Side-chain replacements in a minibinder against a Bacillota AAA domain protein

The target was an AAA domain-containing protein from Bacillota.

Target sequence: MPVKIKVICGFPGSGKTSYIKEHINFKRDIVYDYDELANTISLMPRHTENKGIHPYLSDILKNMIKRAKNDKKIDCFWIIRTVPDQMFVNLLNGFDVEYFFINKTVFECLEQIQSDPNRKDSDKNWYSLLMGLQSELMKGAFEICQFIN

Starting minibinder sequence: NKFEKLIMKFLGKLEGEFFEIAEEFGVSPEDFEPLEEFALPQIREIRKELERIEDELSEEELKEKMKKIFKEFKENLIEFIKKLRKRNQ

Predicted structure:
């Protein structure tokens, strides 16, 4: 049976990884999680920036998609994606894809971030990032998504 | 949920208004955290209320209630900022 793709979208701090962990079949599924892979290939602290690895992580995603086209062993390919822009959607043409948005507000995400030492003490401007993503929500960036808790 | 996307967009509008008002009134960095602590529970309660009543309302009725909620939220937020300024003077 062809691989099914599930794209989990949502703001930072919304619980995308936790959602996947609740639903994944770890014997039959694979996951693309940019932050986990970034940590793994660079040993950098989570939520710090190393611009030099972005092309490598992008190539990993494209290679996983390419292999998934003819795969018969994997049931579900989970992809964590903050915003499912048209370029990303086009990469998945030809697959059975479901898009989800974790139903959390900016303030709910900020509260979660404040409780996480790795994010709380990072050099990221979480306010600016989250407000930009809220603007994307208002513009309809997540209309393709089913909203979930 | 019948109007889940509409409700989430509305909550985002409230959050955007929070930041616009805070900027308009020149809220200092030390006052920002108390302002968040005031606003976050209100947005949670607004979400709960909208989700509770959404099945009873048409889209037009829900939007009309949202307009009233937005006005009240804005007024409450401005009043709170004024109290913060008095306390910090």
């Amino acid at each position: 049976m062809p691989v099914k793709i599930k794209v989990i979208c949502g703001f930072p701090g919304s619980g995308k990884t936790s959602y996947i962990k609740e639903h994944i079949n770890f014997k039959r599924d694979i996951v693309y999680d940019y932050d986990e892979l970034a940590n793994t290939i660079s040993l950098m602290p989570r939520h710090t920036e190393n611009k030099g690895i972005h092309p490598y992580l992008s190539d990993i995603l494209k290679n996983m998609i390419k292999r998934a086209k003819n795969d018969k062993k994997i049931d579900c390919f989970w992809i964590i994606r903050t915003v499912p822009d048209q370029m990303f959607v086009n990469l998945l043409n030809g697959f059975d894809v479901e898009y989800f948005f974790i139903n959390k507000t900016v303030f709910e995400c900020l509260e979660q971030i404040q409780s996480d030492p790795n994010r709380k003490d990072s050099d990221k401007n979480w306010y600016s990032l989250l407000m930009g993503l809220q603007s994307e929500l208002m513009k309809g960036a997540f209309e393709i998504c089913q909203f979930i808790n | 949920n019948k109007f889940e996307k509409l409700i989430m967009k509305f909550l985002g509008k409230l959050e955007g208004e929070f930041f616009e008002i805070a900027e308009e009134f020149g809220v200092s960095p030390e006052d920002f955290e108390p302002l968040e602590e005031f606003a976050l529970p209100q947005i949670r309660e607004i979400r709960k209320e909208l989700e509770r009543i959404e099945d009873e309302l048409s889209e037009e009725e829900l939007k009309e209630k949202m307009k009233k909620i937005f006005k009240e939220f804005k007024e409450n937020l401005i009043e709170f900022i004024k109290k913060l300024r008095k306390r910090n003077q």

All structures and binding outcomes here were predicted by a computer model, and none was measured.

Candidate 1 carried Glu15Val in the binder's first helix and scored far below the starting design. The glutamate had hydrogen-bonded to the target's Thr105 and Gln134 and to the backbone of Val106 and Phe107. A valine side chain can make none of these bonds, which probably explained why no reliable complex was predicted. The starting sequence remained the working design.

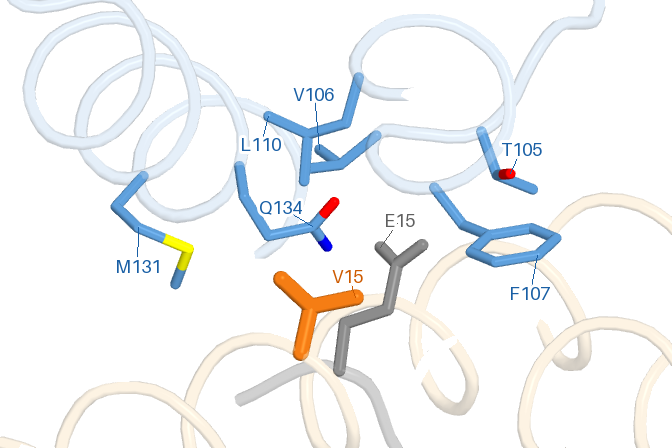
Glu15Val is shown with the old side chain gray, the new one orange, and target residues including Thr105, Val106, Phe107 and Gln134 blue. Here and below, any dashes link polar atoms that lie close in one sampled model; the description keeps to bonds found in a majority of the models.

Candidate 2 combined Glu15Asn with Arg44Asn in the second helix, and predicted affinity fell sharply. The binder could not be placed with confidence. Asparagine is polar, but may have been too short to reproduce either the hydrogen bonds of Glu15 or the salt bridge from Arg44 to the target's Glu111.

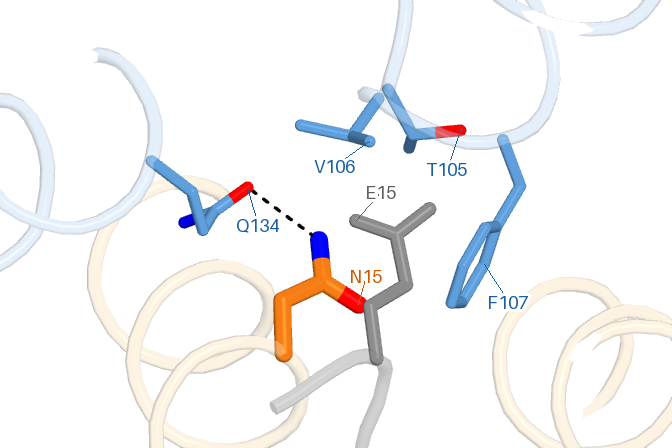
Glu15Asn is shown beside target residues Thr105, Val106, Phe107 and Gln134.

Candidate 3, Met8Phe in the first helix, outperformed the working design in silico. Methionine had rested against the target's Asn103, Lys104, Thr105 and Phe147. Phenylalanine kept those neighbours and added Phe101, while the binder's Lys5 and Lys9 gained contact with the target's Phe142. A broad, rigid ring seemed to suit this aromatic patch better than a flexible chain. The replacement was carried forward.

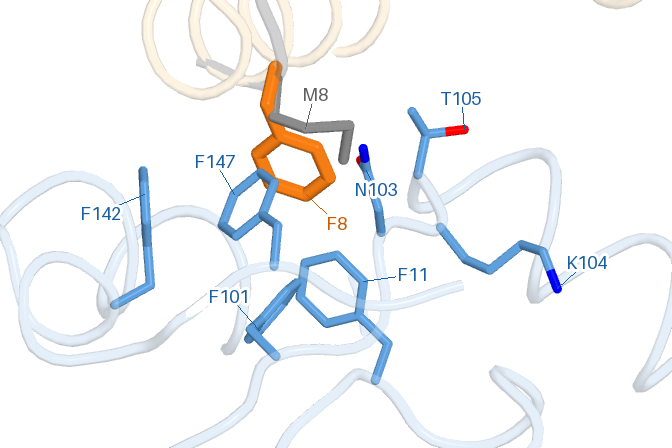
Met8Phe is shown among target residues including Phe11, Phe101, Phe142 and Phe147.

Candidate 4 paired Gly16Gln in the first helix with Ile43Tyr in the second, and predicted affinity rose. Glycine had only grazed the target's Met131 and Gln134, whereas glutamine lay against the former and hydrogen-bonded to the latter. Tyrosine preserved isoleucine's contact with the target's Phe107 and added a hydrogen bond to Thr105. Either new polar contact could have helped, and both replacements entered the working design.

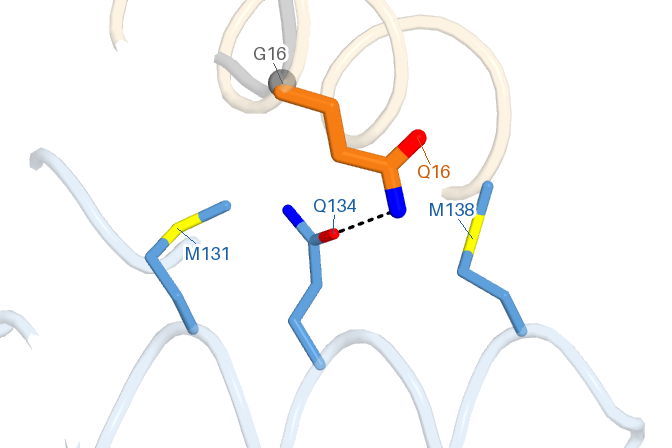
Gly16Gln is shown with target residues Met131, Gln134 and Met138.

Candidate 5, with Lys13Ile and Glu15Phe in the first helix, was a poorer predicted binder than the working design. Isoleucine made fuller contact with the target's Met138, and phenylalanine reached Val106, Phe107, Tyr127 and Met131. However, the hydrogen bonds from the binder's Glu15 and Gln16 disappeared. The added nonpolar contact apparently did not make up for them.

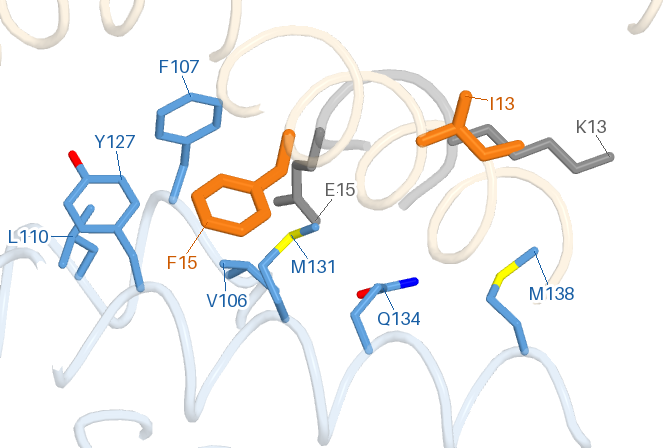
Glu15Phe and Lys13Ile are shown near target residues including Phe107, Tyr127, Met131 and Met138.

Candidate 6 introduced Lys9Arg and Phe19Gly, both in the first helix, and scored about level with the working design. Arginine kept lysine's salt bridge to the target's Glu143 and added a hydrogen bond to the backbone of Met138. Glycine gave up the ring's packing against the target's Phe107, Tyr127 and Met131. A gain may have offset a loss, or neither mattered much. The pair was not adopted.

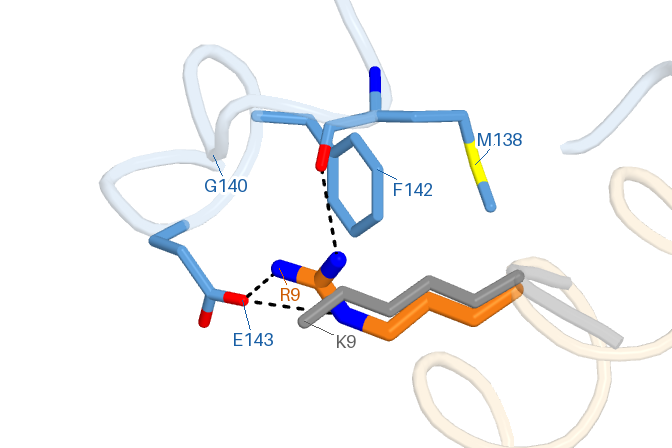
Lys9Arg is shown with target residues Met138, Gly140, Phe142 and Glu143.

Candidate 7 brought Gly12Ala into the first helix and Arg44Phe into the second, and it scored above the working design. Alanine, which generally favors a helix more than glycine does, settled against the target's Gln134. Phenylalanine exchanged arginine's salt bridge with the target's Glu111 for packing across Phe107, Glu108 and Glu111. The binder's Lys9 also lost its salt bridge, so closer packing or a steadier helix may have outweighed the exposed charge pairs. Both replacements were kept, their separate effects unknown.

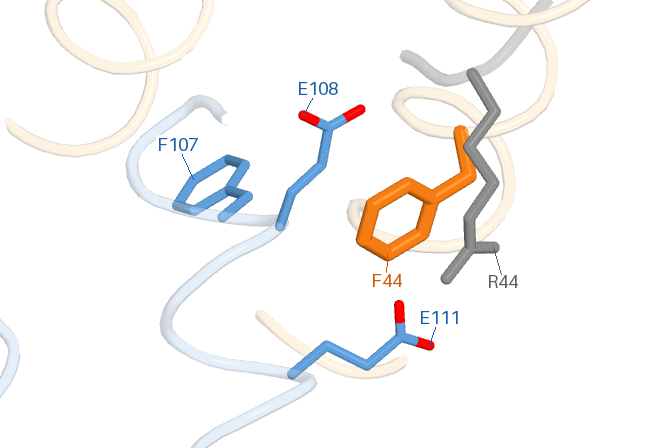
Arg44Phe is shown against target residues Phe107, Glu108 and Glu111.

With Glu15Gln alone, candidate 8 underperformed the working design in silico. Glutamine retained the same hydrogen-bond partners and lost only the contact with the target's Met131. Since the two side chains are similar in shape, charge was a plausible cause: a carboxylate should accept stronger hydrogen bonds from the backbone NH groups of the target's Val106 and Phe107 than a neutral amide.

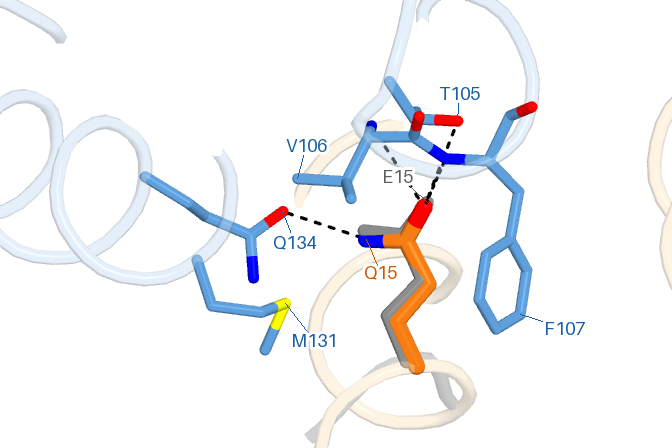
Glu15Gln is shown with target residues Thr105, Val106, Phe107, Met131 and Gln134.

Candidate 9 made the first-helix replacement Leu11Ala, and predicted affinity fell. Leucine had leaned on the target's Thr105, which alanine scarcely reached. The binder's Arg47 also traded its hydrogen bond to the backbone of the target's Asn103 for one to Thr105. Leucine's bulk probably helped enclose this polar part of the interface.

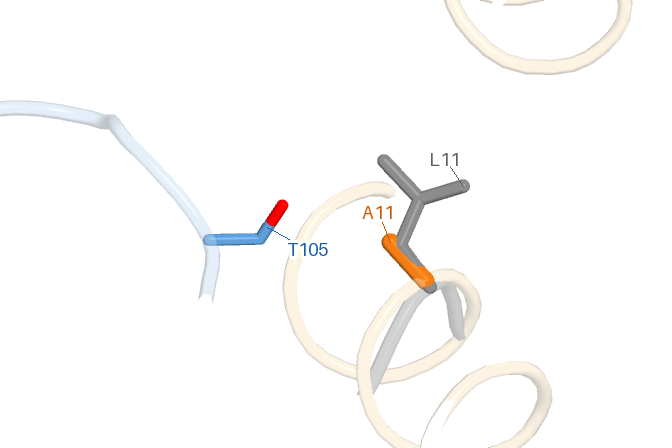
Leu11Ala is shown next to the target's Thr105.

Candidate 10 altered the second helix with Leu40Ser and Tyr43Asn and was a much poorer predicted binder. Both original residues had covered the target's Phe107, and the tyrosine had also hydrogen-bonded to Thr105. No dependable binding arrangement emerged, plausibly because small polar side chains left that aromatic ring without enough hydrophobic cover.

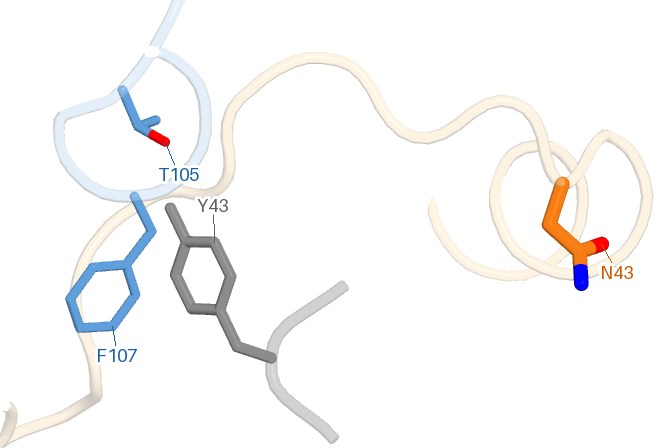
Tyr43Asn is shown near target residues Thr105 and Phe107, with the variant overlaid on the earlier design's pose.

Candidate 11, carrying Glu4Ile and Phe8Ser in the first helix, scored far below the working design. Phe8 had by then occupied a hydrophobic patch that included the target's Phe11, Phe101, Leu137, Met138, Phe142 and Phe147. Serine hydrogen-bonded to the target's Asn103 but touched only Phe147 within that patch. Isoleucine kept glutamate's contact with Phe147 and added Asn103, so the missing ring was the likelier cause, though it was not tested alone.

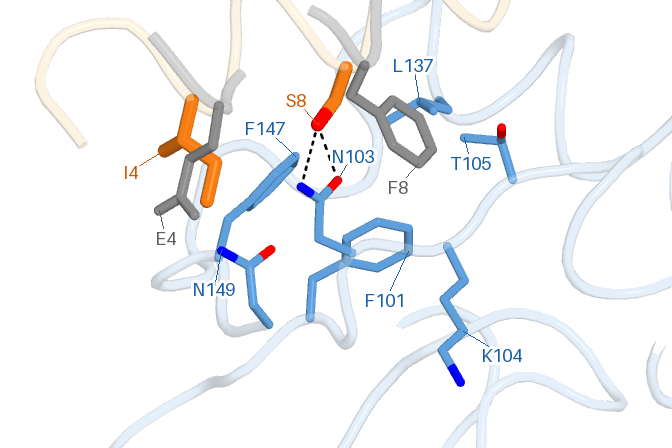
Phe8Ser and Glu4Ile are shown with target residues including Phe101, Asn103, Leu137 and Phe147.

In candidate 12, the first helix received Lys5Phe and Glu15Leu, and predicted affinity dropped steeply. Lys5 had hydrogen-bonded to the target's backbone at Phe142 and Cys145, as Glu15 had at Val106 and Phe107. Neither new side chain could do so, and losing both attachments probably explained why the binder's position became uncertain.

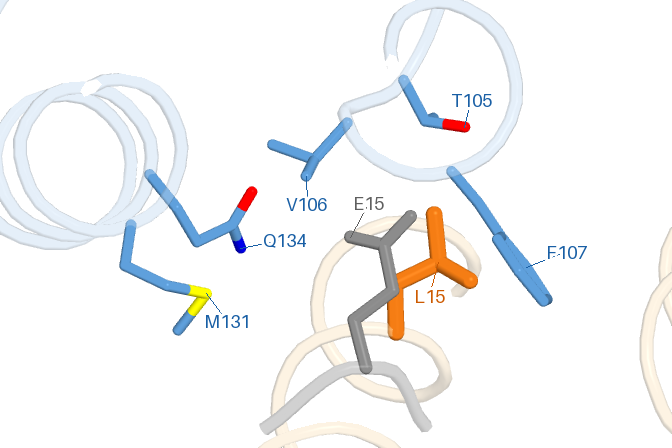
Glu15Leu is shown beside target residues Thr105, Val106, Phe107, Met131 and Gln134.

Candidate 13 joined Phe8Thr with Glu15Tyr and underperformed in silico by a wide margin. It gave no trustworthy complex to inspect. Threonine was presumably too small for the hydrophobic patch around the target's Phe101, while tyrosine's bulky ring and lone hydroxyl were unlikely to mimic a carboxylate.

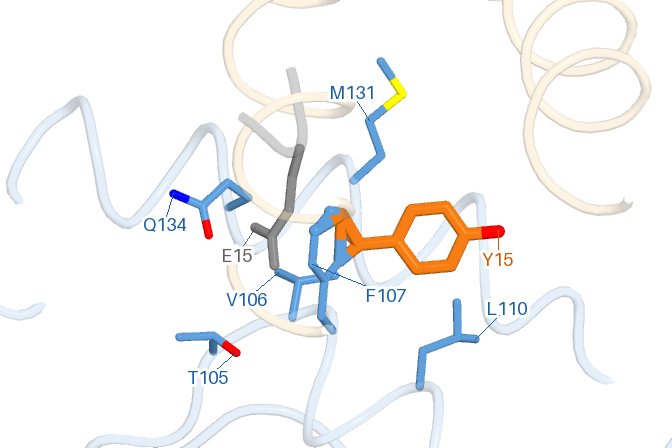
Glu15Tyr is shown among target residues including Thr105, Phe107, Leu110 and Gln134.

Candidate 14 combined Asn1Leu at the binder's amino terminus with the reversion Phe8Met, and it scored far below the working design. Position 1 had no lasting target contact in either form. Methionine still reached the target's Phe101, Leu137 and Phe147 but lost Phe11, Met138 and Phe142, and the binder's Lys5 and Lys9 also let go of Phe142. This agreed with candidate 3 in favoring the ring, although an effect of Asn1Leu could not be excluded.

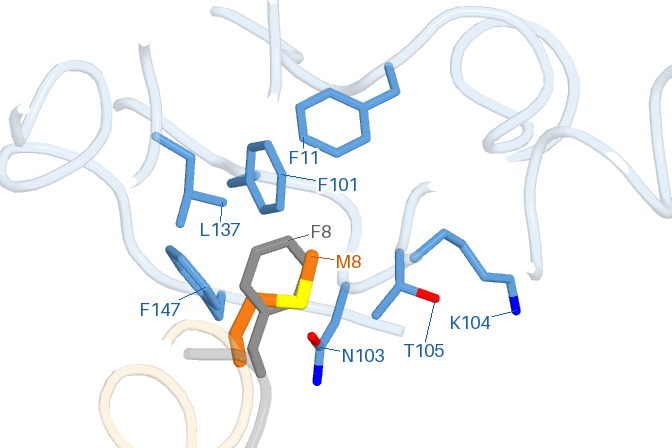
Phe8Met is shown with target residues including Phe11, Phe101, Leu137 and Phe147.

Glu4Phe and Lys5Met together made candidate 15 a far poorer predicted binder. Both new side chains touched the target's Phe147, and the phenylalanine also reached Asn103, but lysine's hydrogen bonds to the target backbone were gone. The binder's Phe8 meanwhile lost contact with the target's Phe11, Met138 and Phe142. One reading was that Lys5 had helped hold that ring in place.

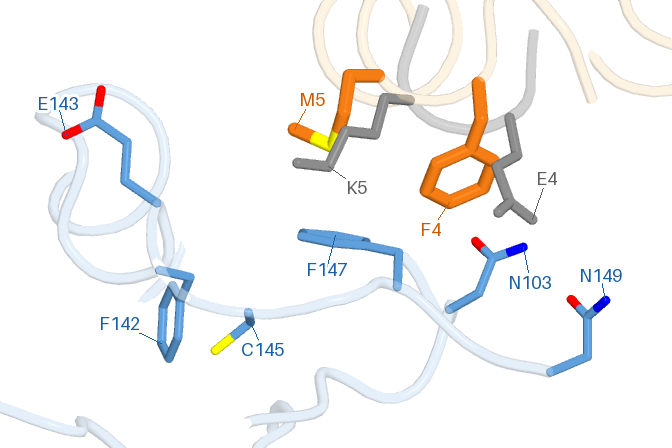
Lys5Met and Glu4Phe are shown near target residues including Asn103, Phe142, Cys145 and Phe147.

Candidate 16 repeated Glu15Val on the current working design, and predicted affinity fell. Valine sat against the target's Val106, Phe107 and Gln134 without glutamate's hydrogen bonds. The penalty was milder than in candidate 1 and a complex was still predicted, perhaps because the replacements adopted since then supported the interface elsewhere.

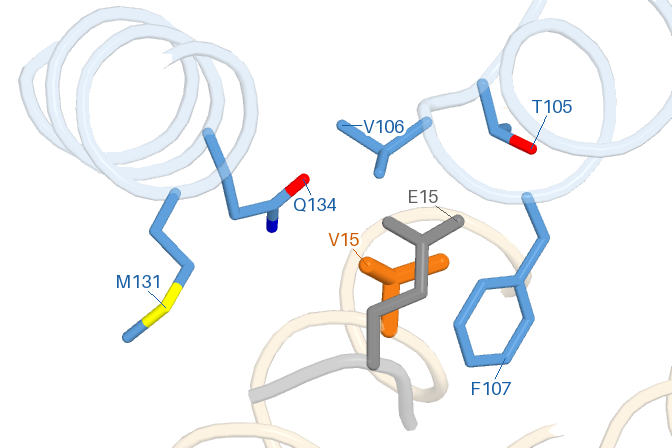
Glu15Val is shown with target residues Thr105, Val106, Phe107, Met131 and Gln134.

Candidate 17 placed Phe38Glu and Arg47Asn in the second helix and greatly underperformed the working design in silico. No convincing bound position was found. Arg47 had hydrogen-bonded to the target's Asn103 and formed a salt bridge with Glu108, a combination beyond a short, neutral asparagine. Phe38 had made no persistent target contact, but a charge there might have disturbed the binder's own fold.

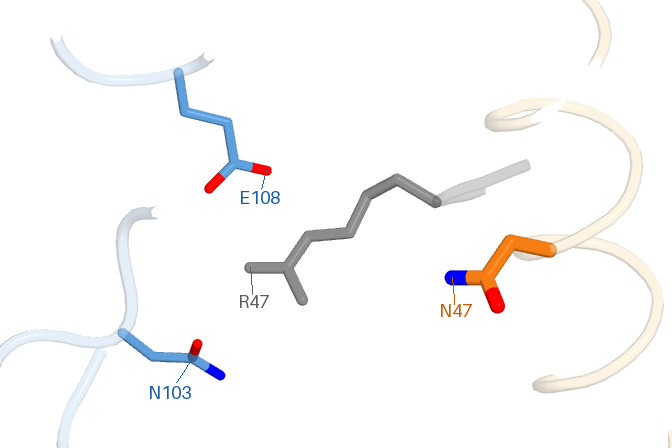
Arg47Asn is shown with target residues Asn103 and Glu108, with the variant superimposed on the earlier design's pose.

Candidate 18, Ser28Asp in the loop between the first two helices, left predicted affinity essentially unchanged. Neither serine nor aspartate engaged the target consistently. New contacts from the binder's Pro29 to the target's Tyr127, and from the binder's Arg47 to the target's Glu108, brought no evident benefit. The replacement was not kept.

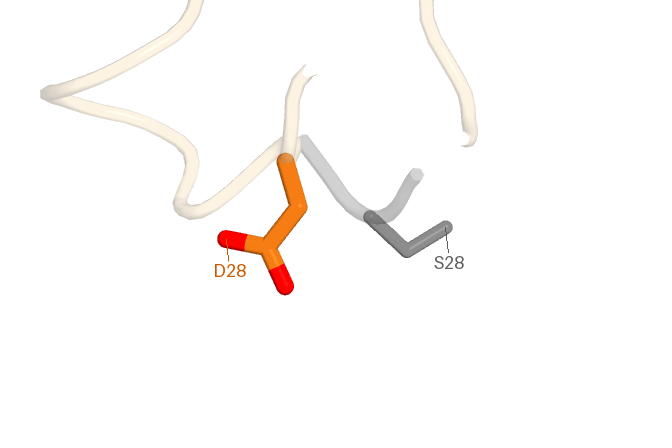
Ser28Asp is shown with the old binder overlaid on the new pose and no target residue near enough to draw.

The best design overall was candidate 7, which carried Met8Phe, Gly12Ala, Gly16Gln, Ile43Tyr and Arg44Phe. It scored far above the starting design, and its interface was predicted with confidence.

Final minibinder sequence: NKFEKLIFKFLAKLEQEFFEIAEEFGVSPEDFEPLEEFALPQYFEIRKELERIEDELSEEELKEKMKKIFKEFKENLIEFIKKLRKRNQ

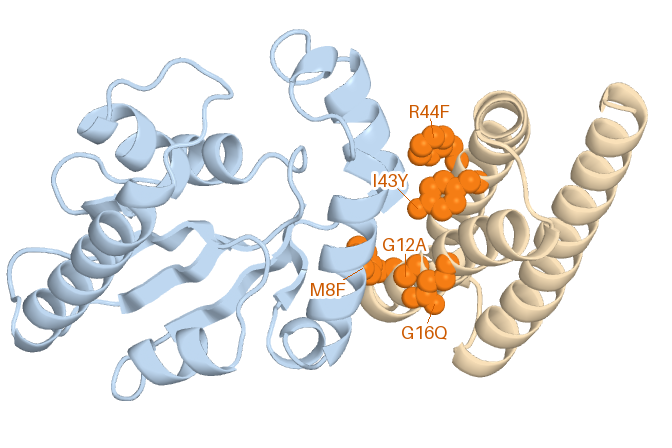
The whole final complex is shown with the target pale blue, the binder pale orange, and side chains that differ from the start as orange spheres.

The predictions most clearly favored two features of the binder's first helix: phenylalanine at position 8, filling the target's patch around Phe101, Phe142 and Phe147, and glutamate at position 15, bonding to the target's Thr105 and Gln134 and the backbone of Val106 and Phe107. They also preferred leucine to alanine at binder position 11. Paired replacements gave less direct support for lysine at 5 to reach the target backbone, and for alanine at 12 and glutamine at 16 beside the target's Gln134.

On the binder's second helix, again judging from pairs, the predictions favored large hydrophobic or aromatic side chains at 40, 43 and 44 around the target's Phe107, and arginine at 47 between the target's Asn103 and Glu108. They argued against shrinking the residues that covered the target's aromatic rings, trading backbone hydrogen bonds for nonpolar bulk, and replacing the binder's Glu15, even with glutamine.